The surface covered by this nanobody is mostly helical, with aromatic and aliphatic side chains lying among charged and polar ones, and a short strand and loop alongside. It belongs to a RelE/ParE family toxin from a type II toxin-antitoxin system of Bacteroidota. All structures and binding outcomes described here were computed, and none was measured.

Target sequence: MTPSNIIWSPTARLTYFNILEYLNEKWTIKELKFFINRTETVIQNISIHPKLYSYSKESDIYKCVLVKQVSLFYIIKDEYVELLIFWDNRQDLTKLSNI

Starting nanobody: QVQLQESGGGLVQAGGSLRLSCAASGRGVSFFPYGWYRQAPGKEREFVATITALDSTNYADSVKGRFTISRDNAKNTVYLQMNSLKPEDTAVYYCAATVNPLTSSSRRRERNYDYWGQGTQVTVSS

Predicted starting complex, target first:
């Protein structure tokens, strides 16, 4: 019952920050707080149940749809879970293979 | 890019009050979680209080009921109101912040905070 340690890659930190900055600039505080709360909930779920969300055997990468527009990709390592990127779902997925 | 500056420390008699301030500058400071930590001479730095981006607060047992963390997003400033001060509260107080969301348990861990101020001294005399 020990939660997994969560490590944020530089790309995950940058893409998360960019989404928050966008929401703070173009949307209401309500949408900003909703996205933060949703993300915290998902990360807590991942820490407890790392294999809960969608999995790609070919890439060994997990995916959670945070909101309609944004997905979180992560990978499970022996001692921790690494968050890879917060992805805009409207983008071409072939760019994702280059991370 | 993110800078934190504490102020409001000083000498106060036991039973007195102080309010510490942490002024934040840089991109995104309005939506960071923040924490206060303190370090007495010869002791490890310890958790005091935290406030999340959603304004949820948490306190160390030793200060619960006496200290209050709050924030003013218009001024990008986090406060620690300290009442009923005891000589045991004497320490350097540090403000800390992070860009990452934190769970309730993770926000007590100092390693989860990316940015730190230089500290402000609080001294409580008998």
């Amino acid at each position: 019952m020990t939660p997994s340690n969560i490590i944020w890659s530089p790309t995950a930190r940058l893409t998360y920050f960019n989404i928050l900055e966008y929401l703070n600039e173009k949307w209401t505080i309500k949408e900003l707080k909703f996205f933060i709360n949703r993300t915290e909930t998902v990360i807590q779920n991942i820490s407890i149940h790392p294999k809960l969300y969608s999995y790609s055997k070919e890439s060994d990468i997990y995916k959670c749809v945070l909101v309609k527009q944004v997905s979180l990709f992560y990978i499970i390592k022996d001692e921790y879970v690494e968050l890879l990127i917060f992805w805009d779902n409207r983008q071409d997925l072939t760019k994702l293979s280059n991370i | 890019q993110v800078q934190l500056q504490e102020s409001g420390g000083g000498l106060v008699q036991a039973g007195g009050s102080l309010r510490l301030s942490c002024a934040a500058s840089g991109r995104g400071v309005s939506f960071f979680p923040y924490g206060w930590y303190r370090q007495a001479p010869g002791k490890e730095r310890e958790f005091v209080a935290t406030i999340t981006a959603l304004d949820s607060t948490n306190y160390a047992d030793s200060v619960k009921g006496r200290f209050t963390i709050s924030r003013d997003n218009a001024k990008n400033t986090v406060y620690l109101q300290m009442n009923s001060l005891k000589p045991e509260d004497t320490a350097v107080y540090y403000c800390a912040a992070t860009v990452n969301p934190l769970t309730s348990s993770s926000r007590r861990r100092e390693r989860n905070y990316d940015y730190w101020g230089q500290g402000t001294q609080v001294t409580v005399s008998s």

Each variant was made from the best design so far and compared with it. Changes were carried forward only where stated.

## Variant 1: V99L+T103S

The CDR3 changes V99L+T103S ranked worse than the start. The binder's Val99 had grazed target Arg13 and Tyr16, and its Thr103 had grazed target Gln44. The variant could not be placed reliably on the toxin. Both changes remove a beta-branched side chain, which may have altered the loop's shape, but their effects could not be separated.

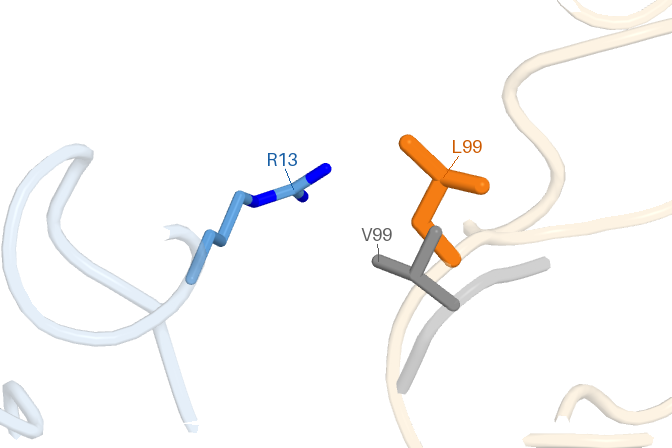
V99L beside target Arg13, with the old side chain in gray, the new one in orange and the target in blue. Only one of the repeated predictions is pictured each time, with dashes for its possible hydrogen bonds; the text follows the consensus of the predictions, so the two can differ.

## Variant 2: R111Y

Predicted binding was essentially unchanged by R111Y in CDR3. Neither arginine nor tyrosine made a lasting contact with the target, which probably explains why an aromatic ring could replace the charge in this design. Arginine stayed.

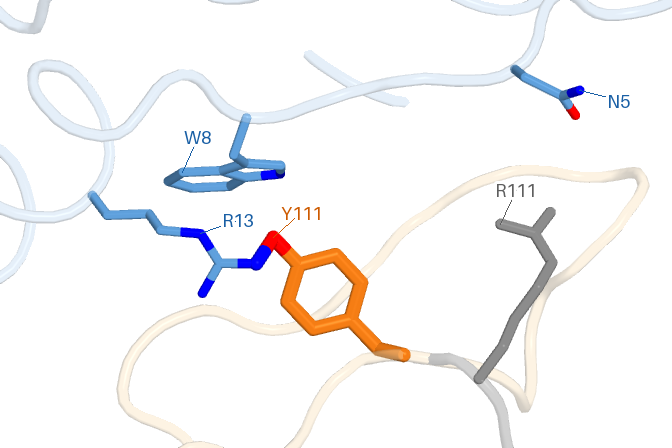
R111Y with target Asn5, Trp8 and Arg13.

## Variant 3: F31V

With F31V in CDR1, predicted binding was weaker. The phenylalanine had rested against target Phe17, Leu20, Glu21 and Asn24, whereas the valine variant had no dependable placement. Valine is also hydrophobic, but may be too short to cover this helical patch.

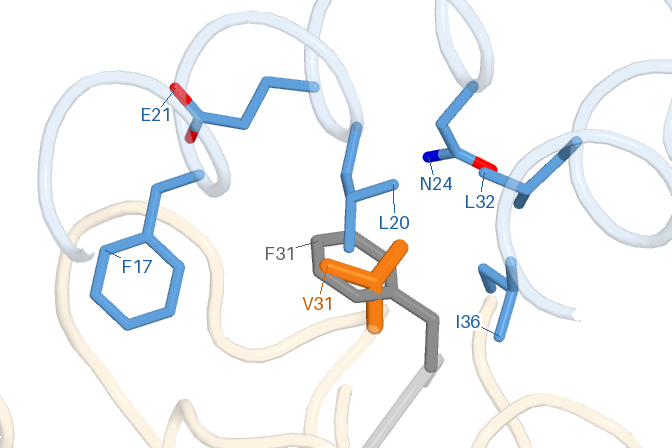
F31V with target Phe17, Leu20, Glu21, Asn24, Leu32 and Ile36.

## Variant 4: G28L

G28L, also in CDR1, ranked better and was carried forward. Glycine had only brushed target Phe17, while leucine lay against Phe17, Leu20, Glu21 and Asn24. The binder's Phe31 gave up target Phe17, Leu20 and Glu21 for Ile29 and Ile36, and its Pro101 gained target Thr39. The benefit plausibly came from leucine taking over one patch while the ring covered another, burying more nonpolar surface.

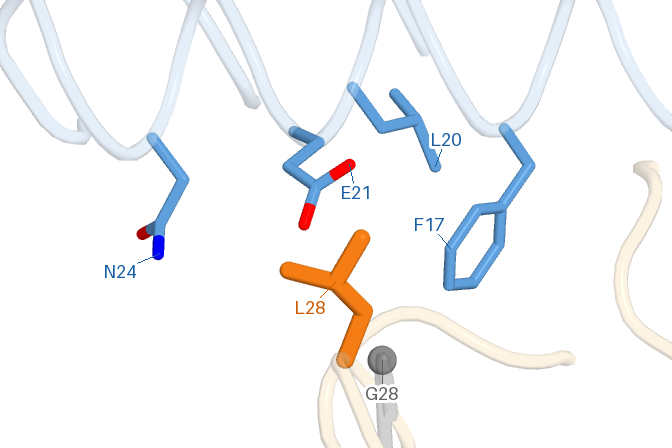
G28L with target Phe17, Leu20, Glu21 and Asn24.

## Variant 5: L54F+P101M

Pairing changes in CDR2 and CDR3, L54F+P101M ranked far worse. Binder Leu54 had lain along target Lys33 and Asn37, and binder Pro101 had nestled among target Trp8, Tyr16, Thr39 and Glu40. No trustworthy complex emerged for the variant. Phenylalanine may have been too bulky, or flexible methionine a poor substitute for proline's compact ring.

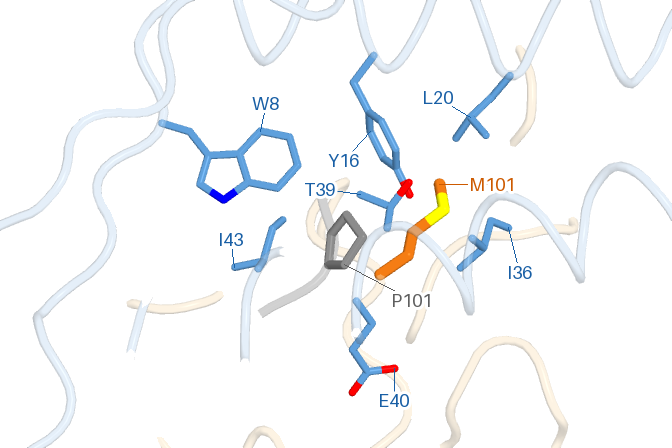
P101M among target Trp8, Tyr16, Leu20, Ile36, Thr39, Glu40 and Ile43.

## Variant 6: V99I

On its own, V99I in CDR3 weakened predicted binding. Isoleucine keeps valine's branching and adds one carbon, and both side chains leaned on target Phe17. The extra bulk found no new partner, and the contacts did not explain the decline.

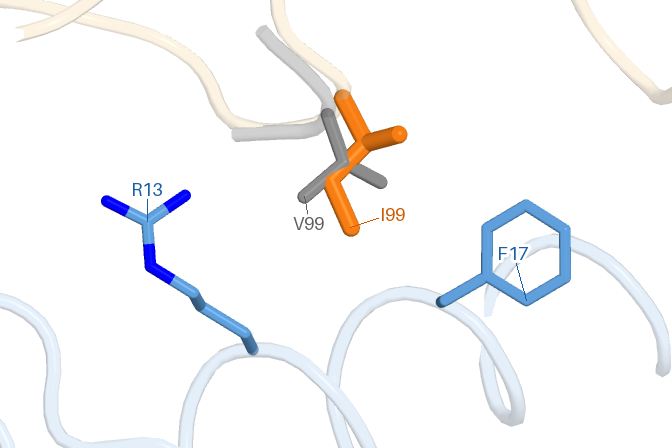
V99I near target Arg13 and Phe17.

## Variant 7: V99W+N100D

Predicted binding was far weaker after the adjacent CDR3 changes V99W+N100D. In the binder, Val99 had touched target Phe17, while Asn100 had sat against target Trp8 and hydrogen-bonded to Arg13. The variant's position was uncertain. Aspartate could in principle pair with arginine, but burying its charge beside a ring may be costly, and the much larger tryptophan may not have fitted.

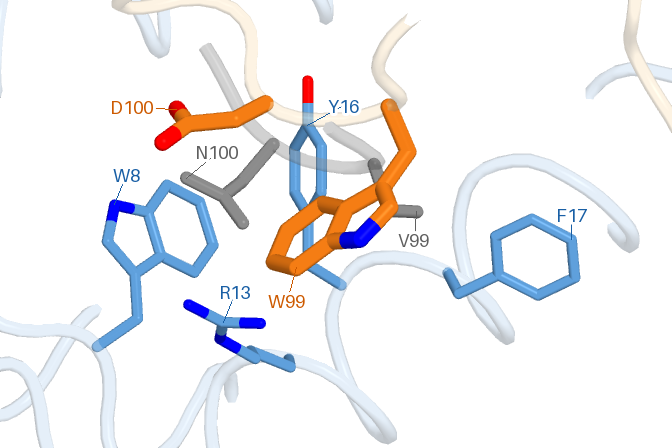
V99W+N100D with target Trp8, Arg13, Tyr16 and Phe17.

## Variant 8: F31E+L54D

F31E+L54D put acidic side chains into CDR1 and CDR2 and ranked far worse. Binder Phe31 had covered target Ile29, Leu32 and Ile36, and binder Leu54 had met target Lys33 and Asn37. The new contacts could not be established. Carboxylates are hard to strip of water, so losing hydrophobic cover probably outweighed any attraction to the lysine.

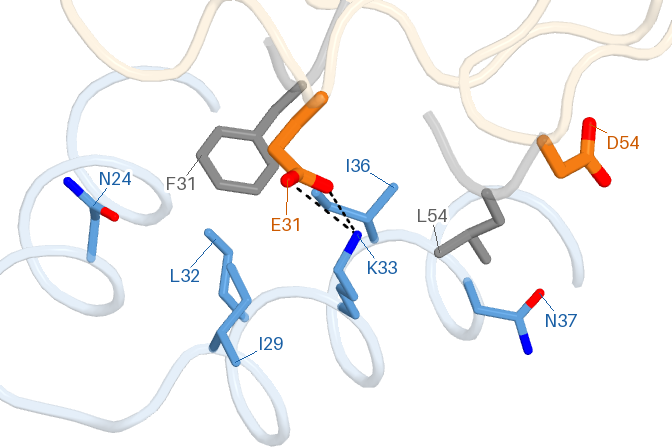
F31E+L54D with target Asn24, Ile29, Leu32, Lys33, Ile36 and Asn37.

## Variant 9: L54V+P101G

Shrinking residues in CDR2 and CDR3 with L54V+P101G made predicted binding much weaker, and left no convincing arrangement of the complex. Valine may have fallen short of target Lys33 and Asn37, which leucine had reached. Glycine removed the ring that had fitted against target Trp8, Tyr16, Thr39 and Glu40, and probably loosened the loop. Either change could have been responsible.

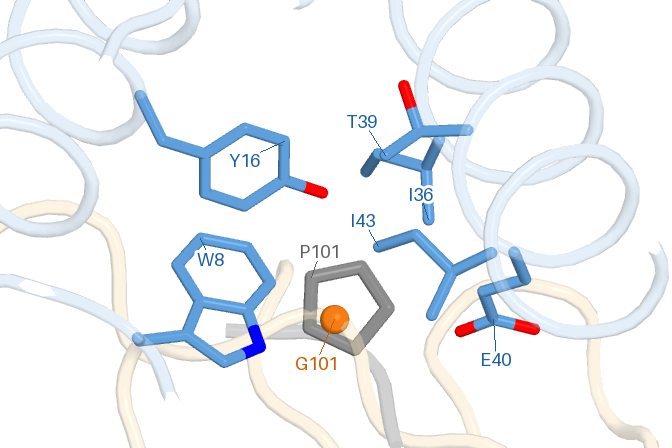
P101G among target Trp8, Tyr16, Ile36, Thr39, Glu40 and Ile43.

## Variant 10: P33T+V99I

P33T+V99I, in CDR1 and CDR3, ranked far better and became the best design so far. Binder Ile99 now reached target Leu20 as well as Phe17, while neither proline nor threonine at binder position 33 consistently touched the toxin. The binder's Phe32 lost its contact with target Phe17, and its Asn100 lost the hydrogen bond to target Arg13.

V99I alone had ranked worse in the same background, so P33T made the difference between those variants. Replacing proline may have relaxed CDR1 and let isoleucine settle further in. Whether P33T would help alone was not tested.

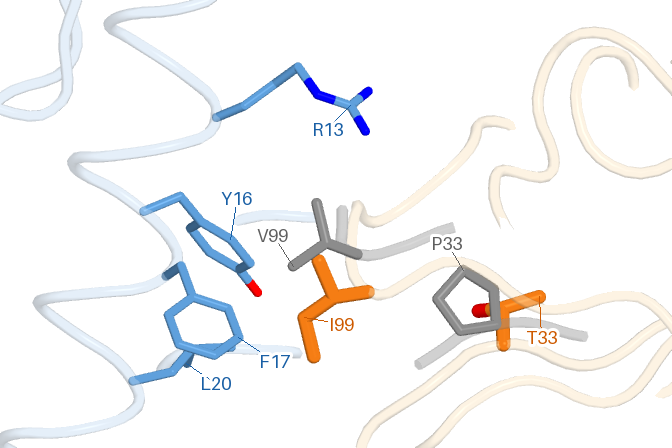
P33T+V99I with target Arg13, Tyr16, Phe17 and Leu20.

## Variant 11: T103A+S106Q

Predicted binding grew stronger with T103A+S106Q, and both CDR3 changes were kept. Alanine preserved threonine's contact with target Gln44. Where serine had lacked a regular partner, binder Gln106 hydrogen-bonded to target Asn5 and the backbone of Ile6, and also rested against Ile6. Nearby, binder Ser104 gained hydrogen bonds to target Gln44, and binder Ser105 met target Pro3. Glutamine's longer reach and amide group seem suited to this strand, though the smaller alanine may also have helped the loop settle.

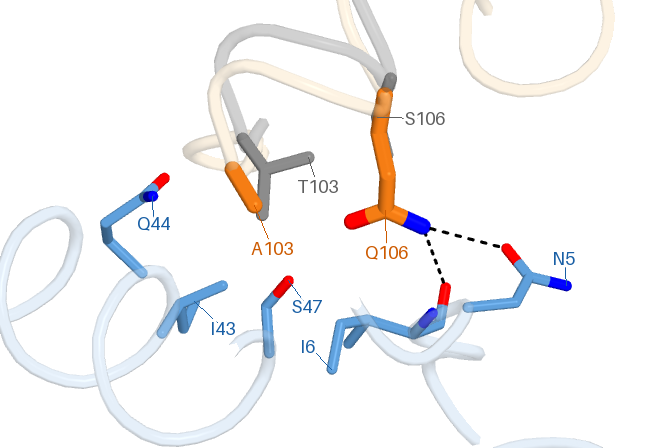
T103A+S106Q with target Asn5, Ile6, Ile43, Gln44 and Ser47.

## Variant 12: Q106V

The single CDR3 change Q106V ranked far worse. Glutamine's hydrogen bonds to target Asn5 and the Ile6 backbone disappeared, and valine held no lasting contact in their place. Its short side chain cannot form hydrogen bonds, which supports the inference that this site favors a long, polar residue.

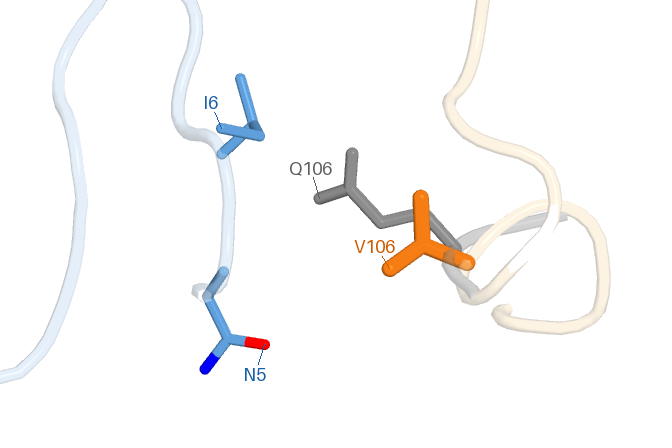
Q106V beside target Asn5 and Ile6.

## Variant 13: L54P+S104G

Much weaker predicted binding followed L54P+S104G, in CDR2 and CDR3. Proline kept leucine's contact with target Asn37 but lost Lys33. Glycine retained the backbone hydrogen bond to target Gln44 but lacked the one from serine's hydroxyl. Both changes also alter backbone flexibility, so lost contacts or a distorted loop at either site could account for the drop.

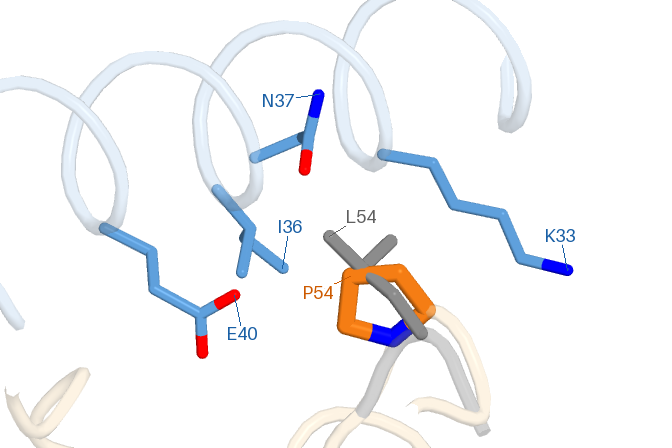
L54P with target Lys33, Ile36, Asn37 and Glu40.

## Variant 14: R27Y+S104H

R27Y+S104H, in CDR1 and CDR3, ranked about level with the best design so far and was not kept. Tyrosine exchanged arginine's salt bridge to target Glu21 for packing against Phe17 and Glu21, while binder Leu28 lost touch with that glutamate. Histidine kept the backbone hydrogen bond to target Gln44 and replaced serine's side-chain bond with packing. Gains and losses may have roughly cancelled.

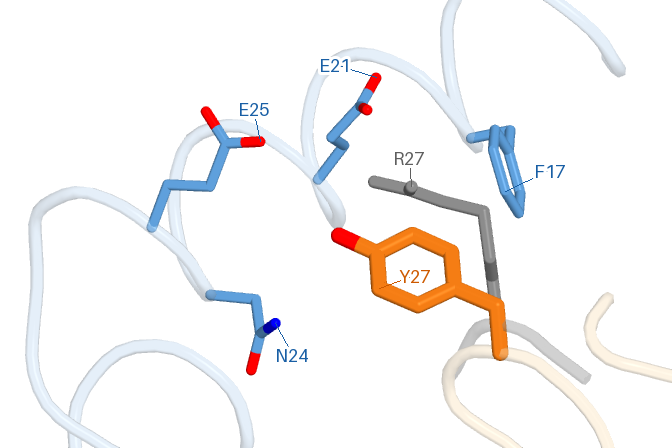
R27Y with target Phe17, Glu21, Asn24 and Glu25.

## Variant 15: I99N

After I99N in CDR3, predicted binding was far weaker. Isoleucine had pressed against target Phe17 and Leu20, and the asparagine variant could not be positioned with any certainty. The side chains are similar in size, so the likely problem was a polar amide facing a nonpolar patch.

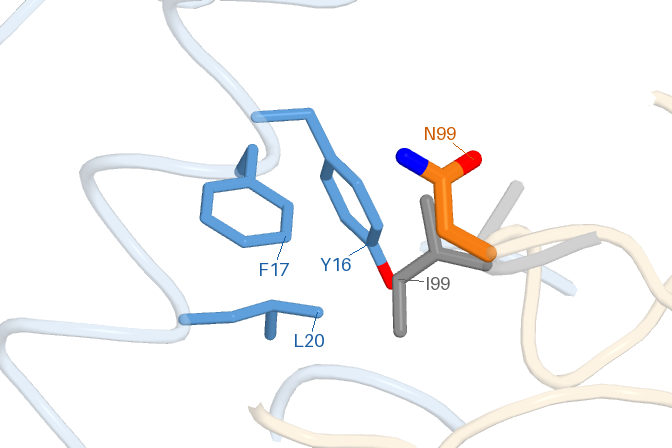
I99N, laid onto the earlier design's pose, with target Tyr16, Phe17 and Leu20.

## Variant 16: A53L

A53L in CDR2 ranked far worse. Alanine had only skimmed target Ile36, whereas leucine lay against both Lys33 and Ile36. The added contact did not explain the loss, although a larger side chain here may have crowded the interface or strained the loop.

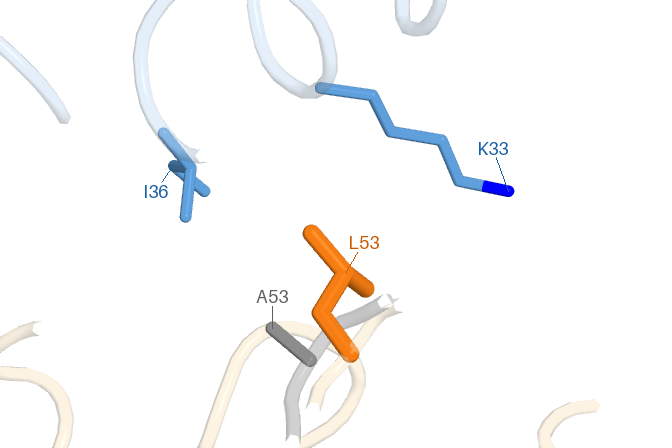
A53L beside target Lys33 and Ile36.

## The resulting design

The best design overall was variant 11, carrying G28L+P33T+V99I+T103A+S106Q. It ranked far better than the start, and its interface was predicted with confidence.

Final sequence: QVQLQESGGGLVQAGGSLRLSCAASGRLVSFFTYGWYRQAPGKEREFVATITALDSTNYADSVKGRFTISRDNAKNTVYLQMNSLKPEDTAVYYCAATINPLASSQRRRERNYDYWGQGTQVTVSS

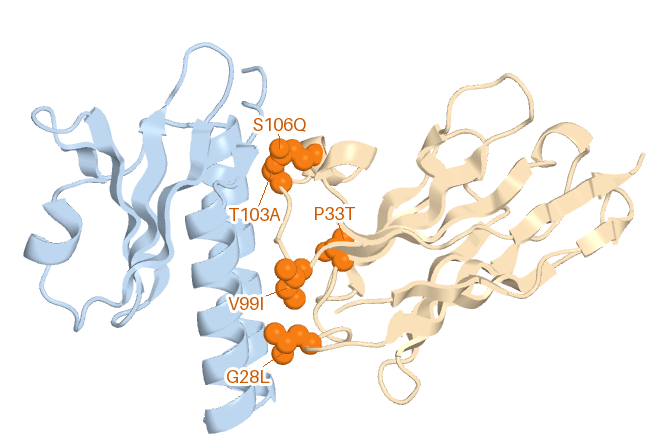
The whole final complex, with the target in pale blue, the binder in pale orange and the side chains that differ from the start as orange spheres.

## What the target wants from a binder

The predictions favored hydrophobic cover over the helices: binder Leu28 and Ile99 on target Phe17 and Leu20, binder Phe31 on target Ile29, Leu32 and Ile36, and binder Leu54 along target Lys33 and Asn37. In the binder, Ile99 was favored only together with Thr33, and compact Pro101 fitted against the target's Trp8 and Tyr16. Support for Leu54 and Pro101 came only from paired changes.

Around this core they favored polar partners, most clearly binder Gln106 for target Asn5 and the Ile6 backbone. In the final model, binder Ser104 hydrogen-bonded to target Gln44, and binder Arg109 and Arg111 to target Asn5. The binder's Arg27, Arg107 and Asp114 formed salt bridges with target Glu21, Glu40 and Arg13, respectively, although binder positions 27 and 104 tolerated a joint swap to aromatic residues.

The predictions argued against a binder with a short side chain at 31, a polar one at 99, a short nonpolar one at 106 or added bulk at 53. On the less direct evidence of paired changes, they also disfavored acids at 31 and 54, tryptophan at 99 with aspartate at 100, and giving up proline at 101.